Researcher: The target is a DUF4326 domain-containing protein from Alphaproteobacteria, and the binder is an antibody Fv.

Target sequence: MTPSPNTGLNDGVLEKPRRVQLSRRKGWRMPENTVSVARPNRFGNPYPIGREGPLERVASDAEGAVGFFRAMMGDPELRAEAGYPDLEIIARELRGKNLACWCRLGDWCHADVLLELANTPKGTPHEEC

Starting binder: VH: EVQLVESGGGLIQPGGSLRLSCAASGLTLRKLDISWVRQAPGKGLEWVSVIFAAGETLYADSVKGRFTISRDNSKNTLYLQMNSLRAEDTAVYYCARMPYERDSWGQGTLVTVSS VL: DIQMTQSPSSLSASVGDRVTITCQASQDISYALNWYQQKPGKAPKLLIYDADKLQTGVPSRFSGSGSGTDFTFTISSLQPEDIATYYCQQDYNYPYTFGQGTRLEIK

What is the site like?

Modeller: It is mostly loops and helices, mixing basic Arg39, Arg42, Arg51 and Arg92 with several glutamates and a nonpolar patch around Pro85 and Ile89. Every structure and outcome here is computed, with no binding measured. HC and LC mark the binder's heavy and light chains, each numbered sequentially, and the parent sequence is the best design so far.

Researcher: What does HC Y100W do? In CDR-H3, Tyr100 rests against target Tyr84, Pro85 and Ile89 and hydrogen-bonds to the backbone of Tyr84 and Asp86.

Modeller: The mutant comes out far behind in the prediction. It has no reliable placement on the target, so I can only infer that the larger indole fits poorly.

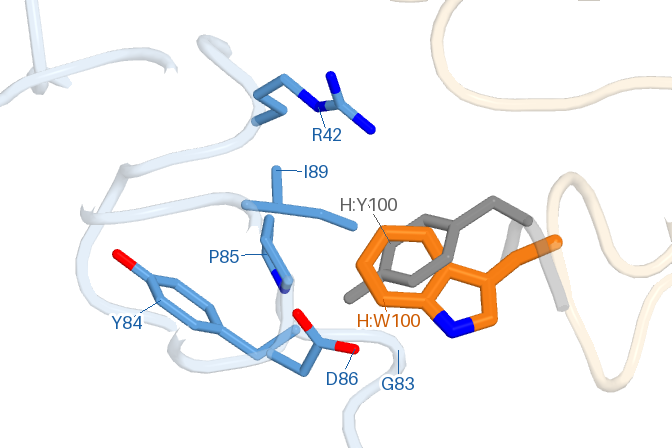
HC Y100W with target Arg42, Gly83, Tyr84, Pro85, Asp86 and Ile89, showing the old side chain in gray, the new in orange and the target in blue. These views use one predicted model apiece and draw its polar contacts as dashes; the text follows the consensus of the predictions, so the two can differ.

Researcher: LC Asp91, in CDR-L3, forms a salt bridge with target Arg42. What about D91K?

Modeller: It is predicted to weaken binding. The bridge gives way to a backbone hydrogen bond, and HC Tyr100 and Arg102 lose polar contacts too. Lysine probably brings unwelcome positive charge toward the arginine.

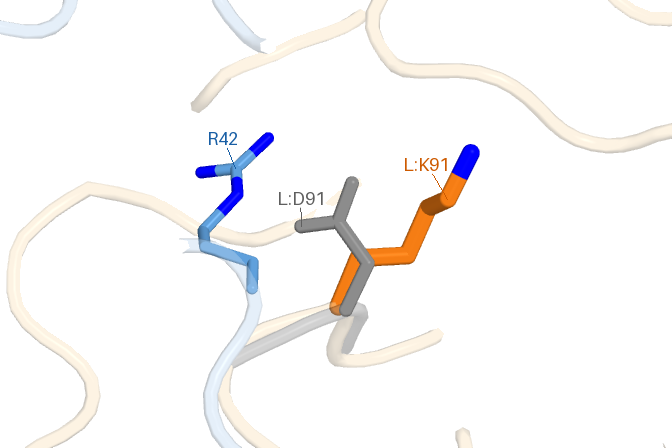
LC D91K beside target Arg42.

Researcher: And HC D33N, in CDR-H1, where the aspartate only grazes target Ala82?

Modeller: The predicted effect is positive, and this becomes the parent sequence. Asn33 hydrogen-bonds to the Ala82 backbone, plausibly because an amide can donate where a carboxylate cannot. HC Lys31 and Leu32 now meet target Glu81, while HC Tyr100 trades its bonds to the target backbone for a hydrogen bond to Arg42.

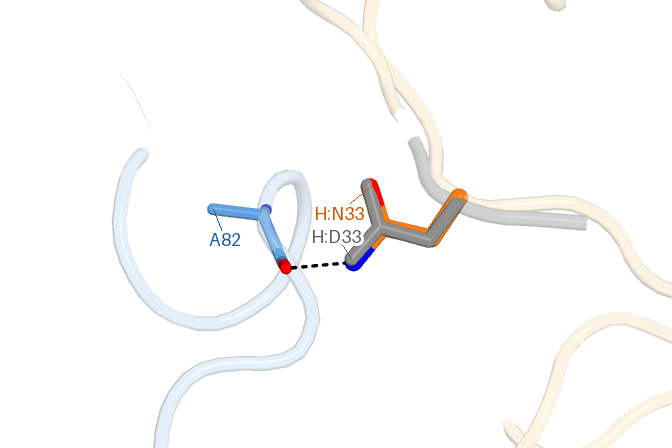
HC D33N beside target Ala82.

Researcher: How does HC G55N/Y100W fare? Gly55, in CDR-H2, skims target Arg51, and Tyr100 lies against target Gly83 and Pro85 while bonding to Arg42.

Modeller: The pair is predicted to destabilize the complex. Asn55 hardly reaches Arg51, and Trp100 contacts Arg42, Gly83, Tyr84 and Pro85 without the hydrogen bond. The earlier result makes tryptophan the likelier cause, though Asn55 may contribute.

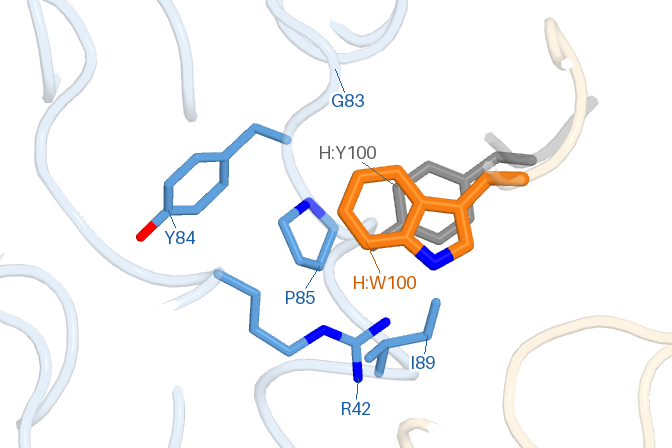
HC Y100W among target Arg42, Gly83, Tyr84, Pro85 and Ile89.

Researcher: Consider LC Y31H/D50E. Tyr31, in CDR-L1, leans on target Arg92 and Glu93. Asp50, in CDR-L2, bridges to target Arg42 and Arg92, touches Ile89 and sits near Glu93.

Modeller: This mutant comes out ahead in the prediction, and both mutations join the parent sequence. His31 keeps the packing and adds a hydrogen bond to Glu93, while Glu50 retains the salt bridge to Arg42 but loses that to Arg92. The histidine's bond may explain the gain, but neither mutation can be credited alone.

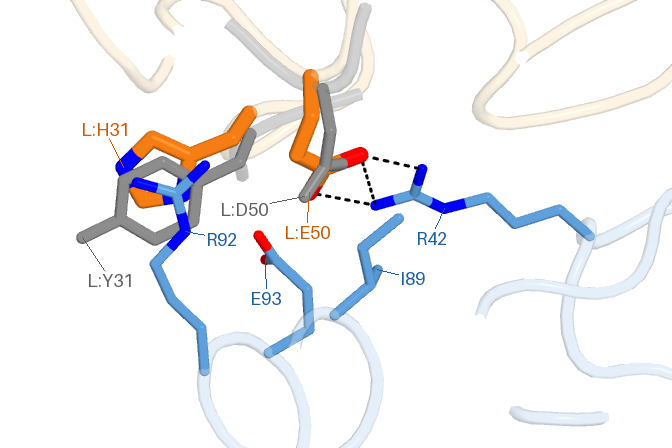
LC Y31H/D50E with target Arg42, Ile89, Arg92 and Glu93.

Researcher: HC Leu32, in CDR-H1, sits against target Glu81. What happens with L32F?

Modeller: The predicted effect is negative. Phenylalanine still meets Glu81, while LC Asn93 loses touch with target Pro40. The ring's bulk may shift the fit, though the local contacts show no clear cause.

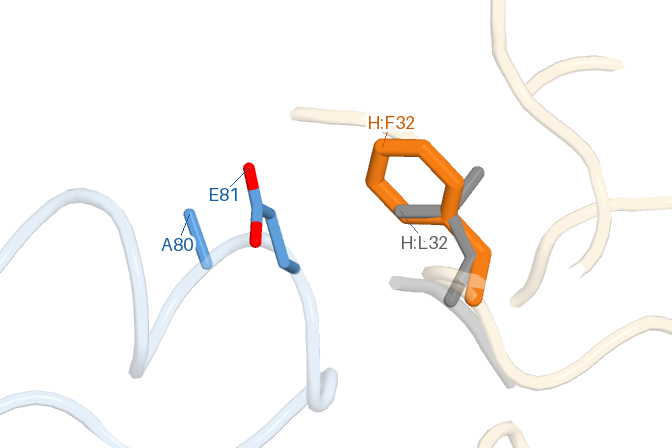
HC L32F near target Ala80 and Glu81.

Researcher: What of LC K53N? This CDR-L2 lysine pairs with target Glu88 and lies close to Arg92.

Modeller: It is predicted to be harmless, with no gain, so the parent sequence stays. Asn53 merely brushes Arg92. Losing the attraction to Glu88 may be offset by relieving repulsion from Arg92.

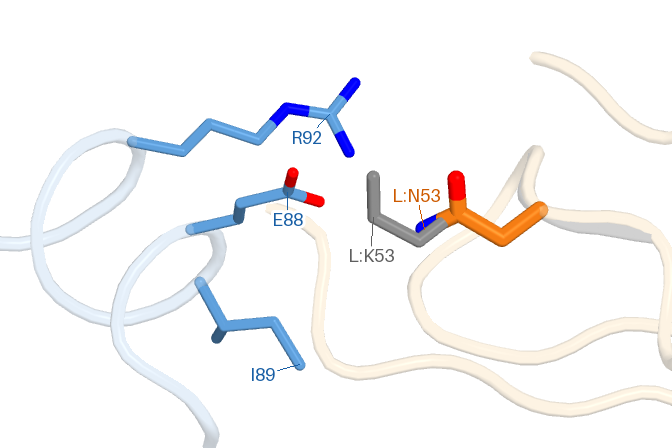
LC K53N with target Glu88, Ile89 and Arg92.

Researcher: LC Asn93, in CDR-L3, touches target Pro40 and hydrogen-bonds to Asn41. How does N93I compare?

Modeller: It comes out level in the prediction and is not kept. Isoleucine lies against both residues, so nonpolar contact may compensate for the hydrogen bond.

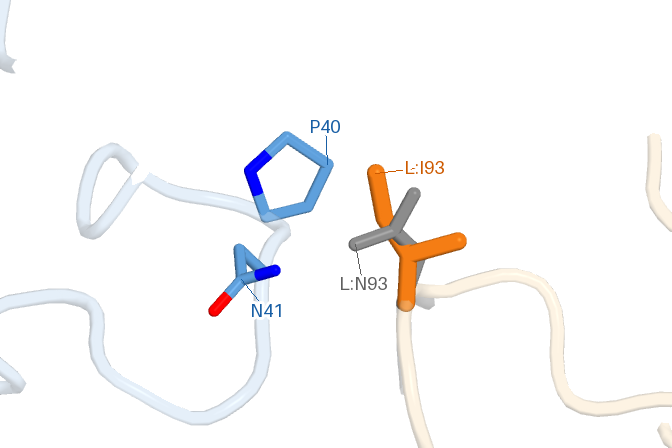
LC N93I beside target Pro40 and Asn41.

Researcher: And HC R30N? In CDR-H1, Arg30 lies along target Glu56 and forms a salt bridge with it.

Modeller: The predicted effect is neutral, and arginine stays. Asn30 makes no lasting target contact, suggesting that the bridge contributes little, as is common for exposed ion pairs.

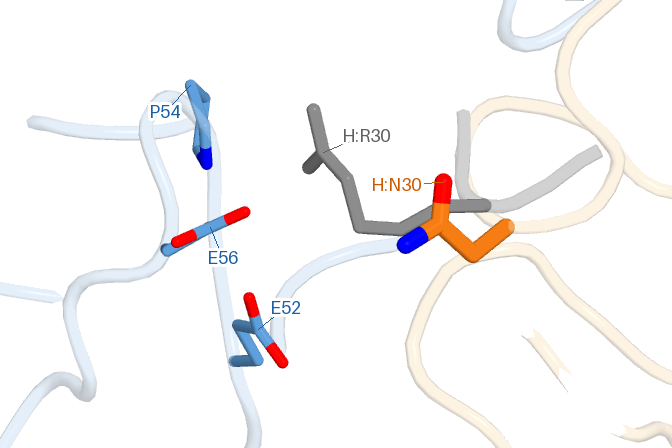
HC R30N with target Glu52, Pro54 and Glu56.

Researcher: The binder's own HC Glu56, in CDR-H2, bridges to target Arg39 and touches Arg51. What does E56F do?

Modeller: Predicted binding is about unchanged, so the parent sequence stands. Phenylalanine only grazes those arginines, but HC Gly55 gains a backbone hydrogen bond to Arg51, which may balance the loss.

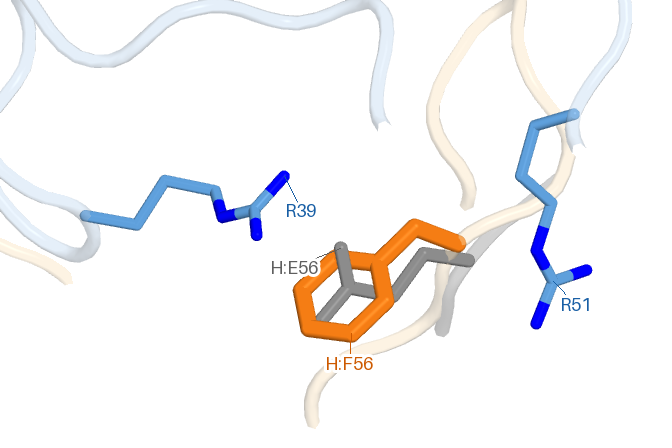
HC E56F near target Arg39 and Arg51.

Researcher: What about HC R102S? This CDR-H3 arginine pairs with target Glu77 and rests on Ala80.

Modeller: It is predicted to be harmful. Serine holds no steady contact, and target Gly83 now meets HC Pro99 instead of HC Tyr100. Reaching this part of the helix probably takes a long, positive side chain.

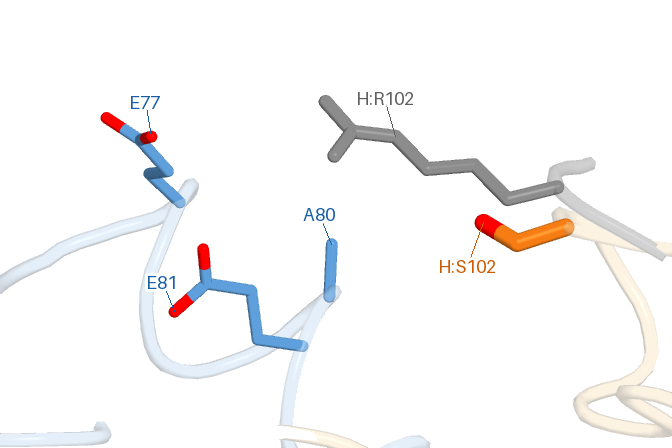
HC R102S with target Glu77, Ala80 and Glu81.

Researcher: Back at HC Leu32, against target Glu81, how does L32V fare?

Modeller: It ties with the parent sequence in the prediction and is not adopted. Valine keeps the Glu81 contact. Taken with L32F, this suggests that the position accepts a smaller aliphatic group more readily than an aromatic ring.

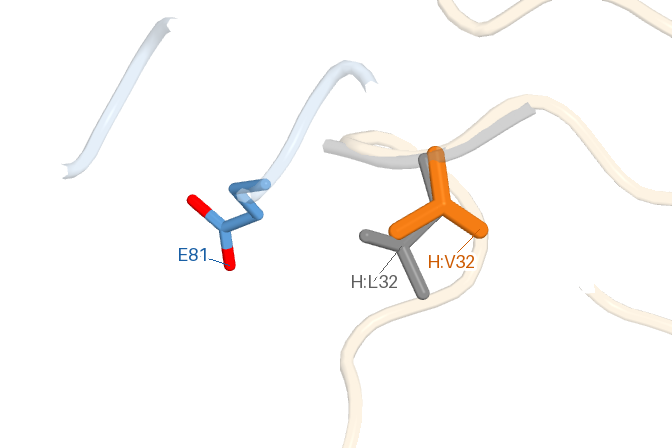
HC L32V beside target Glu81.

Researcher: Take HC P99M/LC D52Q. Pro99, in CDR-H3, scarcely meets target Gly83, and Asp52, in CDR-L2, forms a salt bridge with target Arg92.

Modeller: Together they are predicted to destabilize the complex greatly. Met99 reaches target Ala80, Glu81 and Gly83, while HC Tyr100 loses Gly83. Gln52 nearly lets go of Arg92, which exchanges its backbone hydrogen bond with LC Glu50 for a salt bridge. Losing proline's rigidity, aspartate's charge or both could be responsible.

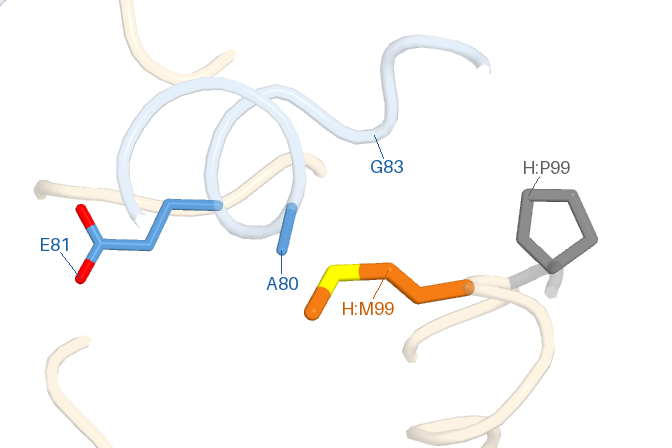
HC P99M with target Ala80, Glu81 and Gly83.

Researcher: What if HC Arg30, still paired with target Glu56, takes the mutation R30Y?

Modeller: That comes out behind in the prediction, although tyrosine touches Glu56 and hydrogen-bonds to it. Since asparagine is tolerated without the salt bridge, the bulky ring is the likelier problem, but the contacts do not show why.

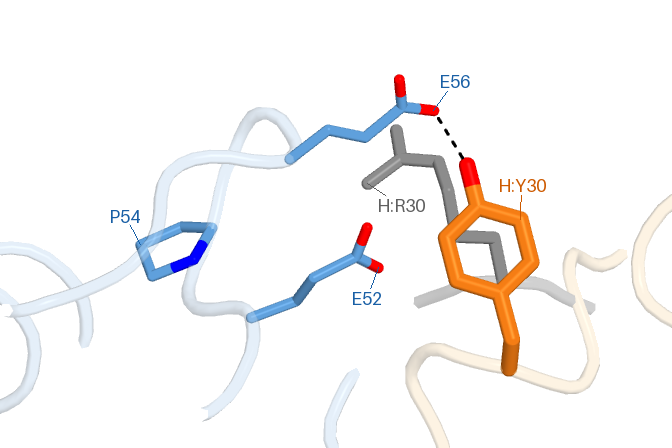
HC R30Y with target Glu52, Pro54 and Glu56.

Researcher: HC Ala54, in CDR-H2, rests against target Arg51. What does A54D do?

Modeller: It is predicted to strengthen binding and enters the parent sequence. Asp54 forms salt bridges with target Arg39 and Arg51, touches Pro48 and makes a backbone hydrogen bond with Arg51. A short carboxylate seems well matched to this basic patch. HC Ala53 also gains contact with target Pro54, and HC Leu32 with target Ala82, although HC Asn33 loses its hydrogen bond.

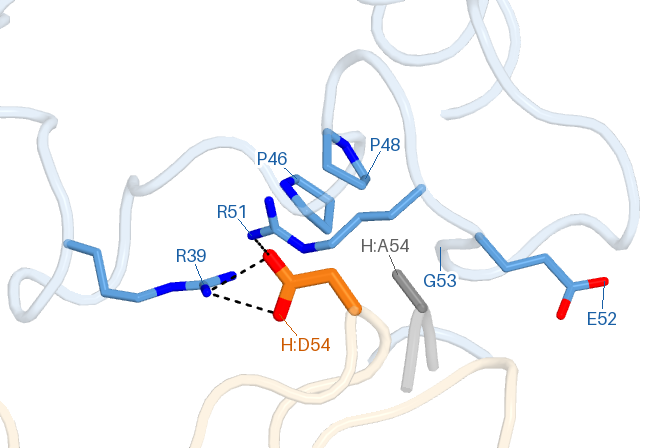
HC A54D among target Arg39, Pro46, Pro48, Arg51, Glu52 and Gly53.

Researcher: And HC R30F/LC H31K? Arg30 bridges to target Glu56, while His31 lies against target Arg92 and hydrogen-bonds to Glu93.

Modeller: The predicted effect is strongly negative. Phe30 contacts target Glu52 and Glu56 without complementing their charge. Lys31 loses the histidine's contacts and puts positive charge beside Arg92. Both the ring and the repulsion may hurt, but their shares cannot be separated.

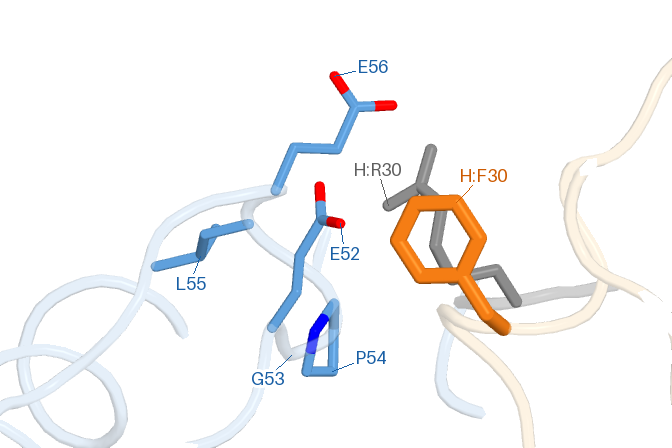
HC R30F with target Glu52, Gly53, Pro54, Leu55 and Glu56.

Researcher: LC Glu50 bridges to target Arg42, has a backbone hydrogen bond with Arg92, and touches Ile89 and the like-charged Glu93. What about E50Q?

Modeller: It is predicted to be harmless but no help, so glutamate stays. Glutamine hydrogen-bonds to Arg42 and Glu93 and keeps the Ile89 and Arg92 contacts. Easing the repulsion probably offsets the lost bridge.

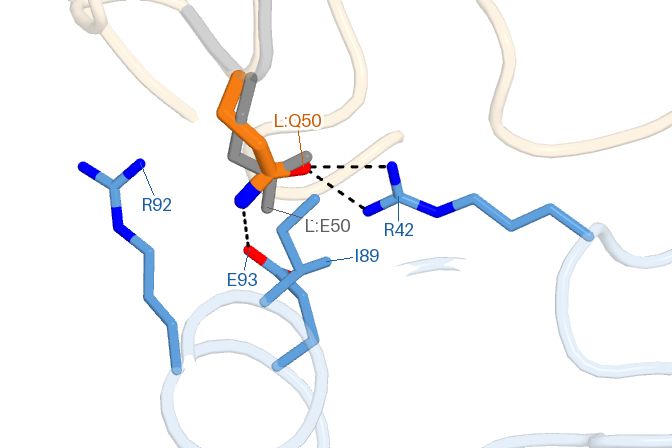
LC E50Q with target Arg42, Ile89, Arg92 and Glu93.

Researcher: Which design is best overall?

Modeller: The one carrying HC D33N/A54D and LC Y31H/D50E. It comes out far ahead of the start in the prediction, with a confidently modelled interface.

Final binder: VH: EVQLVESGGGLIQPGGSLRLSCAASGLTLRKLNISWVRQAPGKGLEWVSVIFADGETLYADSVKGRFTISRDNSKNTLYLQMNSLRAEDTAVYYCARMPYERDSWGQGTLVTVSS VL: DIQMTQSPSSLSASVGDRVTITCQASQDISHALNWYQQKPGKAPKLLIYEADKLQTGVPSRFSGSGSGTDFTFTISSLQPEDIATYYCQQDYNYPYTFGQGTRLEIK

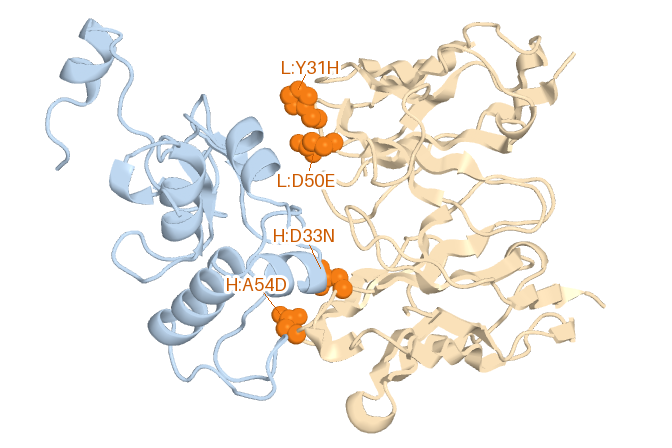
The whole final complex, with the target pale blue, the binder pale orange and side chains that differ from the start as orange spheres.

Researcher: So what does this target want from a binder?

Modeller: The predictions favor acids facing its arginines: HC Asp54 at target Arg39 and Arg51, LC Asp91 at target Arg42, and possibly LC Asp52 at target Arg92. They favor HC Tyr100 over the nonpolar patch, HC Arg102 reaching target Glu77, and a neutral amide at HC position 33. LC His31 and Glu50 are favored as a pair, with glutamine serving about as well at position 50. The salt bridges from HC Arg30, HC Glu56 and LC Lys53 each appear dispensable.

They disfavor tryptophan at HC position 100, serine at HC position 102, aromatic rings at HC positions 30 and 32, and lysine at LC position 91. Lysine at LC position 31 and replacing HC Pro99 are also suspect, though only on the evidence of paired mutations.